Client: What surface of the target does this nanobody cover?

Consultant: A patch of loops and short stretches of helix and strand, rich in acidic residues, prolines and aromatic rings. The target is a gamma-glutamylcyclotransferase AIG2-like domain-containing protein from Gallaecimonas. All structures and binding outcomes here are computed, not measured.

Client: The target sequence is: MSAAPFAELPLFVYGTLRRGAGTPLARRLASQGHYLGQGLCRGLLYRVDHYPGWVPGDGWVTGDLYLVPPTLRAALDAYEECGPGFAEPWEYRPQGVLAWLRGRPLAACLYRYQRPVEATMLIASGDFFQP

The starting nanobody is: QVQLVESGGGLVQAGGSLRLSCAASGFTDRIRYYRWYRQAPGKEREWVAAIYRRDGSTYYADSVKGRFTISRDNAKNTVYLQMNSLKPEDTAVYYCNVRVTLPDGTPERYWGQGTQVTVSA

Predicted starting complex, target first:
Amino acid sequence: MSAAPFAELPLFVYGTLRRGAGTPLARRLASQGHYLGQGLCRGLLYRVDHYPGWVPGDGWVTGDLYLVPPTLRAALDAYEECGPGFAEPWEYRPQGVLAWLRGRPLAACLYRYQRPVEATMLIASGDFFQP
Amino acid sequence: QVQLVESGGGLVQAGGSLRLSCAASGFTDRIRYYRWYRQAPGKEREWVAAIYRRDGSTYYADSVKGRFTISRDNAKNTVYLQMNSLKPEDTAVYYCNVRVTLPDGTPERYWGQGTQVTVSA
């Protein structure tokens, strides 16, 4: 994959970047991005200590969708330490997914968690705000 | 604030061994992973090895694979780099680096001051 893959797609955020999460990066995303709404994607959500991770799977994950300017997207990738300019191992990797926004599908990008997960880490609701 | 203190560097002949240590303090329960980097004079800093705090998985740059071993002691919040079969090209300042998630959710990186390793022919 090239640097900043899927950079032109809406960003699906499911954890510490969600609208209302209260983190500095979530606020920056809310102020500098364009909020499209709350959506869903297929997959499973796991609690990794103090933050979540999305992996492929047979479930539903709640998130927020944003159009993200290229400079902000590059900053988010740098904060996640993923992409060609960053040393392995990448804890997260950008990945294309199908998201659902108000009943309509759209192509989106999320940060896929790449480290092992175990059943005890599952967020059964699929929603980081409803653990 | 996370503080990192490296130690264990020194002068060693080619073929020898050194063990580096990096002791972390502050927010140590929020460390995601430890990494070692190195920087030789006139060169860019390069990644050497990494270990995930939670599951202990390890990763190495190709140039050190089989010669270096990264390990950690979570009770002491310390990461180690065992360097065997050292070569003159391993001469560099070695830096400890950690990735953390601060209590407010901010991801941050912290660097140690570095420890010099010099490998003579």

Numbering is sequential along each chain, with no antibody scheme. Mutations are in the binder, and each trial is compared with the reference, the best design so far. What does Y52F/S57D/Y59M in CDR2 do?

Consultant: It is predicted to be beneficial and becomes the reference. F52 loses the tyrosine's hydrogen bond to the target's E91 backbone but still rests against target P89, E91 and R115. D57 replaces a hydrogen bond to R115 with a salt bridge. M59 gives up R115 and lies against target E88 and P89. The charge pairing plausibly helps, though this trial cannot separate the mutations.

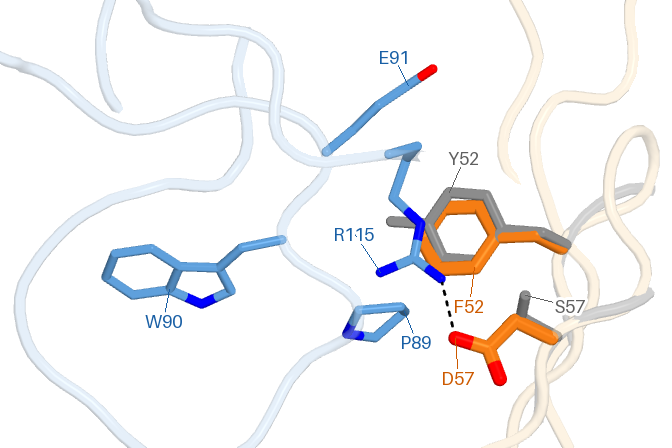
Y52F and S57D near target P89, E91 and R115, with old side chains gray, new ones orange and target residues blue. Only one of the repeated predictions is pictured each time, with dashes for its possible hydrogen bonds; the text counts only contacts that most of the models share.

Client: And R35Y, in CDR1?

Consultant: The calculation strongly disfavors it. R35 forms a salt bridge with target E81 and touches target P89, whereas the tyrosine variant cannot be placed reliably. Losing a positive charge beside an acidic surface is a likely cause.

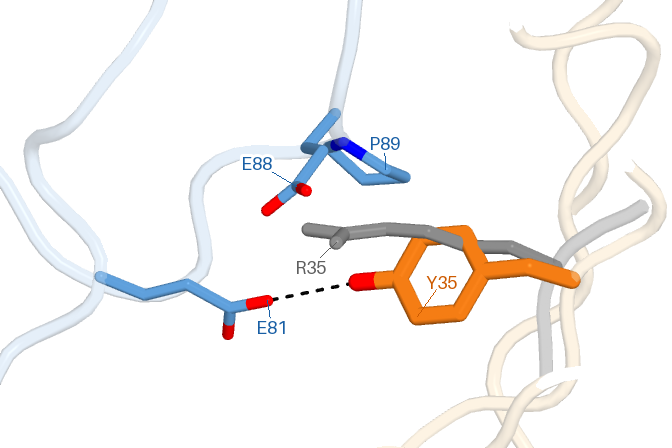
R35Y near target E81, E88 and P89.

Client: What about R32E, in the same loop?

Consultant: It is predicted to be highly deleterious. R32 lies against target Y51 and pairs with target E91. With glutamate, no dependable binding mode emerges, probably because attraction turns into repulsion.

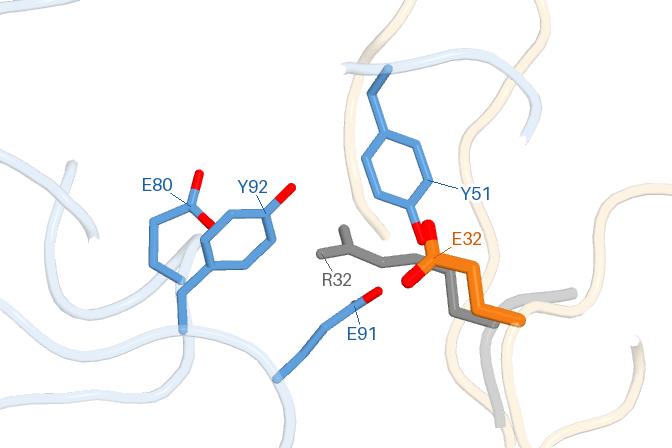
R32E near target Y51, E80, E91 and Y92.

Client: How does D55M in CDR2 fare?

Consultant: It is strongly favored and is carried forward. D55 has a salt bridge to target R115, while M55 leans on target E118. Binder R35 and W47 gain contact with target W90, although some CDR2 contacts are lost. Since D57 already pairs with R115, a second acid may be worth less than a flexible, uncharged chain.

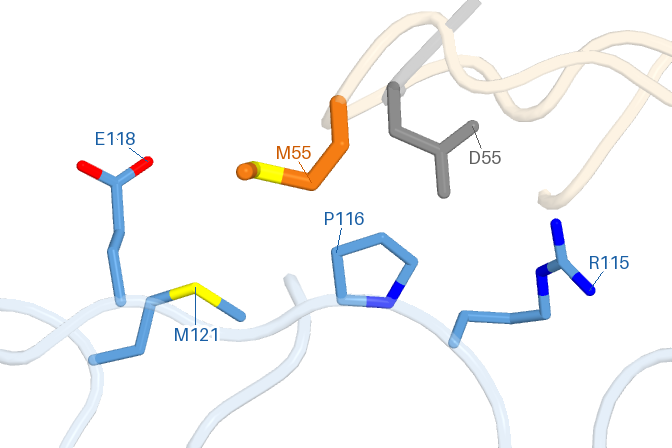
D55M near target R115, P116, E118 and M121.

Client: What happens with Y33W in CDR1?

Consultant: That mutation is strongly disfavored. Y33 hydrogen-bonds to target E81 and touches target W90 and E91; tryptophan merely rests against E81. Neighboring binder residues shift from W90 toward target P89. The larger ring may fit poorly here.

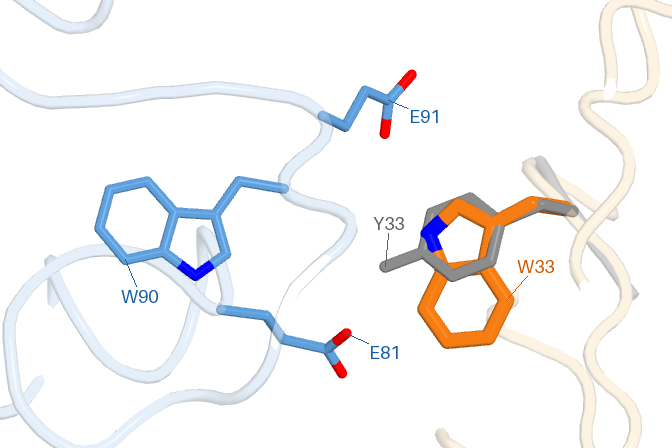
Y33W near target E81, W90 and E91.

Client: And R32F?

Consultant: The predicted effect is severely deleterious, and the binder's placement becomes uncertain. Phenylalanine could in principle stack on target Y51, but it cannot replace arginine's salt bridge to target E91.

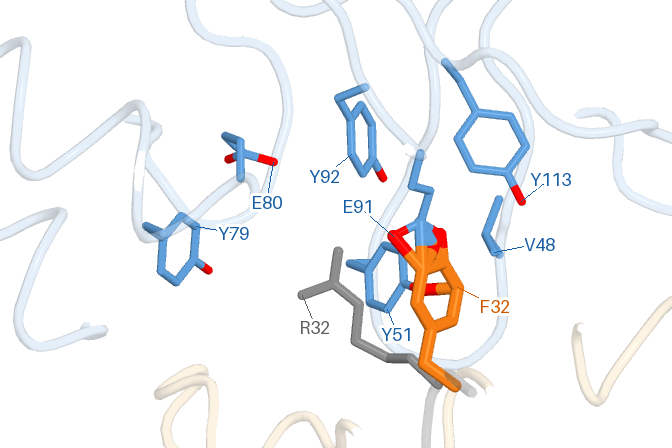
R32F near target Y51, Y79, E80 and E91.

Client: What does Y33D do?

Consultant: It is favored by the calculation and joins the reference. Aspartate gives up the tyrosine's contacts and puts a negative charge near target E91, normally a liability. Binder R35 gains a hydrogen bond to the target's P89 backbone, and both R35 and W47 move from target W90 onto P89. A similar shift accompanies Y33W, however, so the contacts do not readily explain the gain.

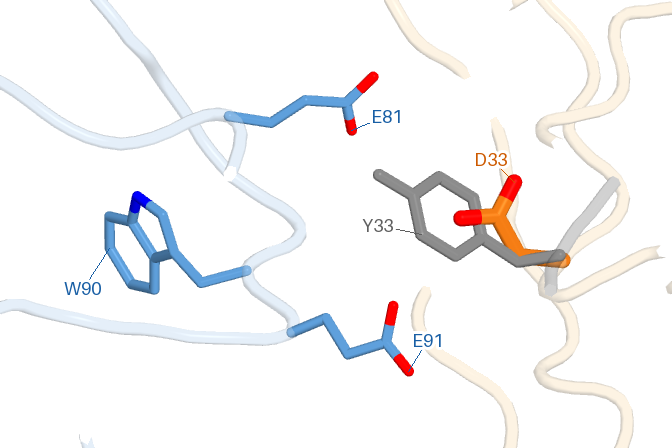
Y33D near target E81, W90 and E91.

Client: How about R30K/R35T/F52K, spanning CDR1 and CDR2?

Consultant: Together they are strongly disfavored, with no trustworthy model of the complex. In the reference, R30 touches target H50, R35 holds target P89, and F52 covers target P89, E91 and R115. Threonine lacks arginine's reach and lysine lacks a ring, but no single mutation can be blamed from this trial.

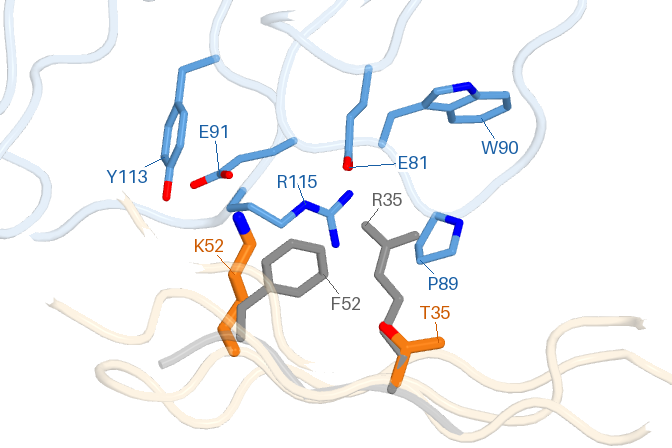
F52K and R35T laid onto the earlier design's pose, near target E81, P89, E91 and R115.

Client: What of A50V in CDR2?

Consultant: It is predicted to be deleterious. Both side chains touch target P89, but with valine, binder F52 loses its own contact there, even as binder R109 gains packing against target E81. The branched side chain may crowd the fit around the proline.

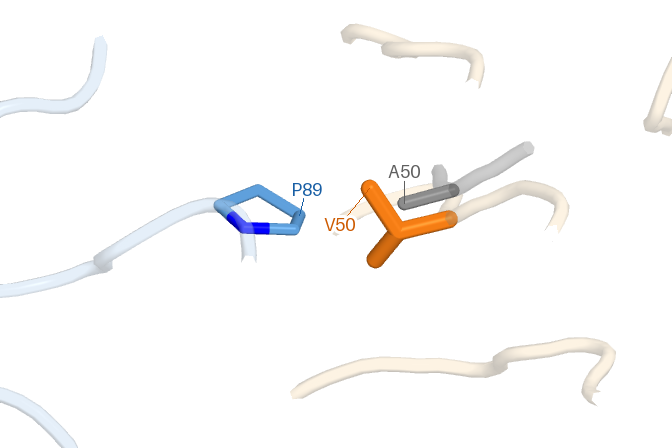
A50V beside target P89.

Client: And D57S, restoring the starting residue?

Consultant: The calculation disfavors it heavily. Serine still touches target P116, but the salt bridge to target R115 becomes a hydrogen bond, and binder R54 loses its salt bridges to target D49 and E118. This isolates part of the first trial and suggests that the aspartate's charge helps position CDR2.

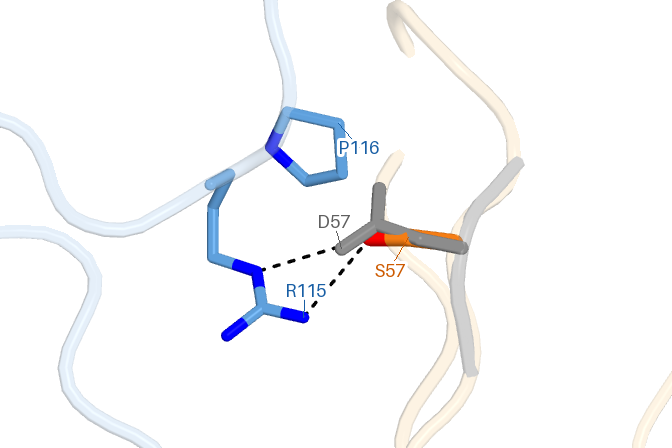
D57S near target R115 and P116.

Client: In CDR3, what does R99L do?

Consultant: It is predicted to be very deleterious. R99 hydrogen-bonds to the target's Y79 backbone and lies along target E81, forming a salt bridge. Leucine can make neither polar interaction and only grazes E81. Binder R54 also loses contact with target V48 and its bridge to E118.

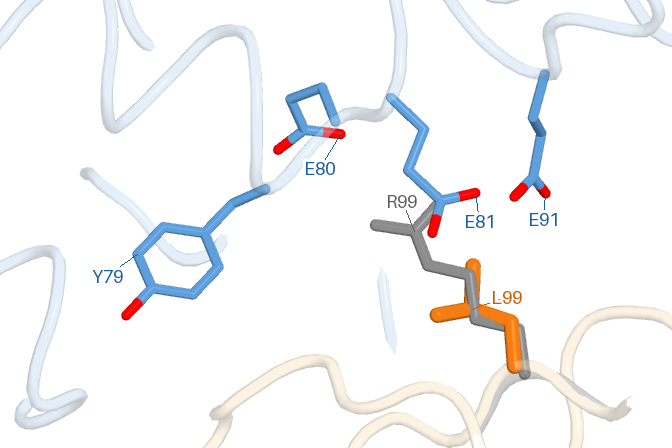
R99L near target Y79, E80, E81 and E91.

Client: And R99K?

Consultant: This one is predicted to be beneficial, so the reference takes K99. Lysine keeps the same interactions with target Y79 and E81. Taken with leucine, that suggests the site needs a positive hydrogen-bond donor, though the contacts do not show why lysine is preferred to arginine.

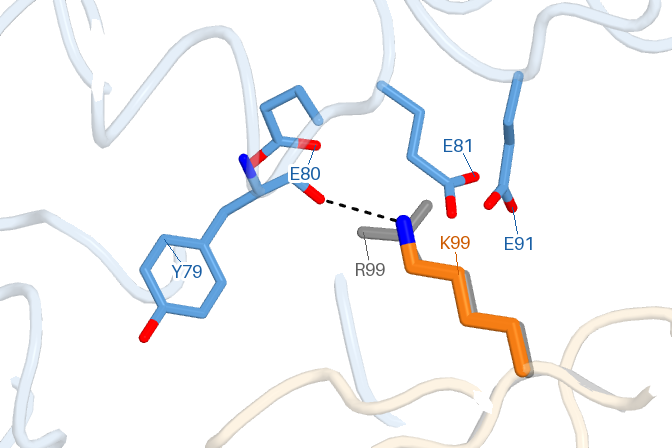
R99K near target Y79, E80, E81 and E91.

Client: What about F52Y/D57S/M59Y, reversing the first trial?

Consultant: The reversal is strongly disfavored. Position 52 loses target P89, position 57 loses its salt bridge to target R115, and position 59 loses target E88. Binder R35 and A50 also stop packing against P89. A new hydrogen bond from Y52 to R115 apparently does not compensate. Since D57S alone is costly, the tyrosines' share is unclear.

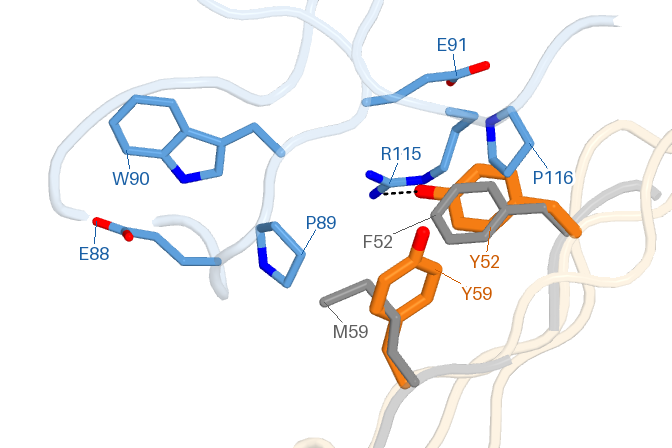
F52Y and M59Y near target E88, P89, E91 and R115.

Client: How does D29E/M55F/T106Q fare, with one mutation in each CDR?

Consultant: It is predicted to be highly deleterious. E29, like the aspartate, only brushes target H50. F55 keeps target P116 and E118 and adds M121, while Q106 sits more closely against target P24. Binder R54, however, loses target V48 and its salt bridge to E118. The rigid ring may displace its neighbor, but that mutation is not tested alone.

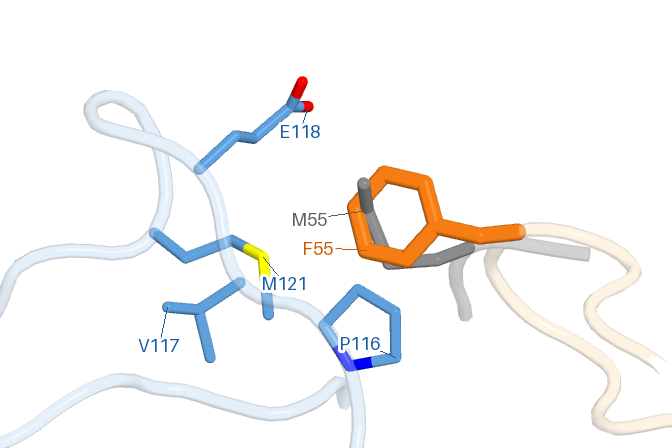
M55F near target P116, V117, E118 and M121.

Client: What happens with R32W?

Consultant: The calculation strongly disfavors it and finds no convincing placement. In the reference, R32 both hydrogen-bonds to and rests on target Y51 while pairing with target E91. An acid and two aromatics all fare badly here, which points to a need for positive charge with long reach.

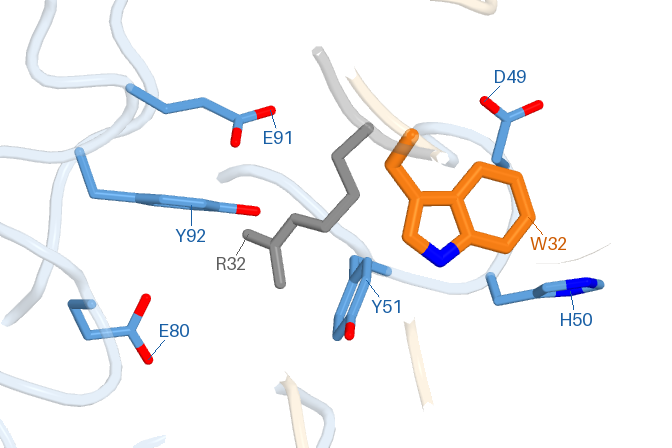
R32W near target H50, Y51, E80 and E91.

Client: And F52K by itself?

Consultant: It is predicted to be severely deleterious, leaving the binding mode unresolved. F52 spreads across target P89, E91 and R115. Lysine might pair with E91, but it lacks that flat surface and could repel R115. This mutation may be enough to account for the outcome of R30K/R35T/F52K.

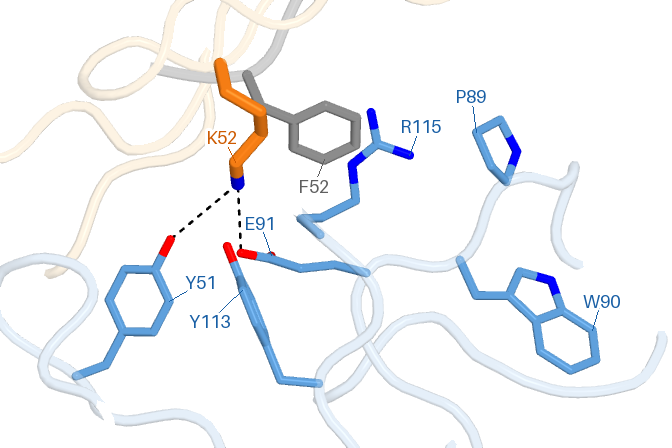
F52K near target P89, W90, E91 and R115.

Client: Which design comes out best overall?

Consultant: The one carrying Y33D/Y52F/D55M/S57D/Y59M/R99K. It is strongly favored over the start, and its interface is predicted with confidence.

Its sequence is: QVQLVESGGGLVQAGGSLRLSCAASGFTDRIRDYRWYRQAPGKEREWVAAIFRRMGDTMYADSVKGRFTISRDNAKNTVYLQMNSLKPEDTAVYYCNVKVTLPDGTPERYWGQGTQVTVSA

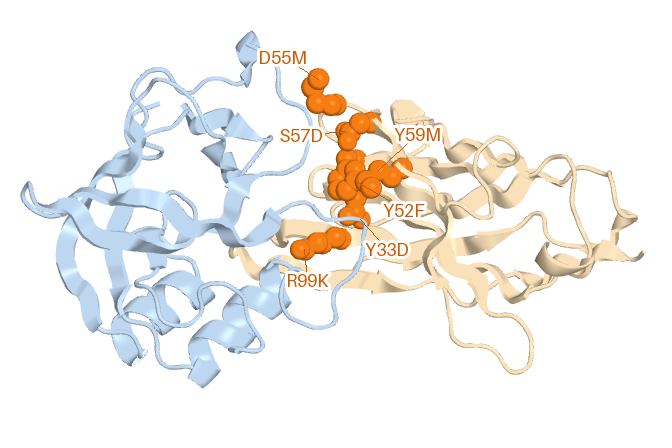
The final complex, with the target pale blue, the binder pale orange and side chains that differ from the start as orange spheres.

Client: So what does this target want from a binder?

Consultant: The predictions favor positive side chains facing its acids: binder R32 at target E91 and Y51, and binder R35 and K99 at target E81. In the model, binder R109 also pairs with E81, and binder R54 with target D49 and E118, though neither is mutated here. Target R115 is best met by an acid at binder position 57.

Around target P89, they favor a snug nonpolar surface, with a small A50 and an aromatic F52 beside binder W47 and M59. Methionine is preferred to aspartate at 55, and aspartate to large rings at 33, despite the nearby target acids.

They disfavor aromatics or an acid at 32, tyrosine at 35, leucine at 99, serine at 57, lysine at 52, and added bulk at 33 or 50.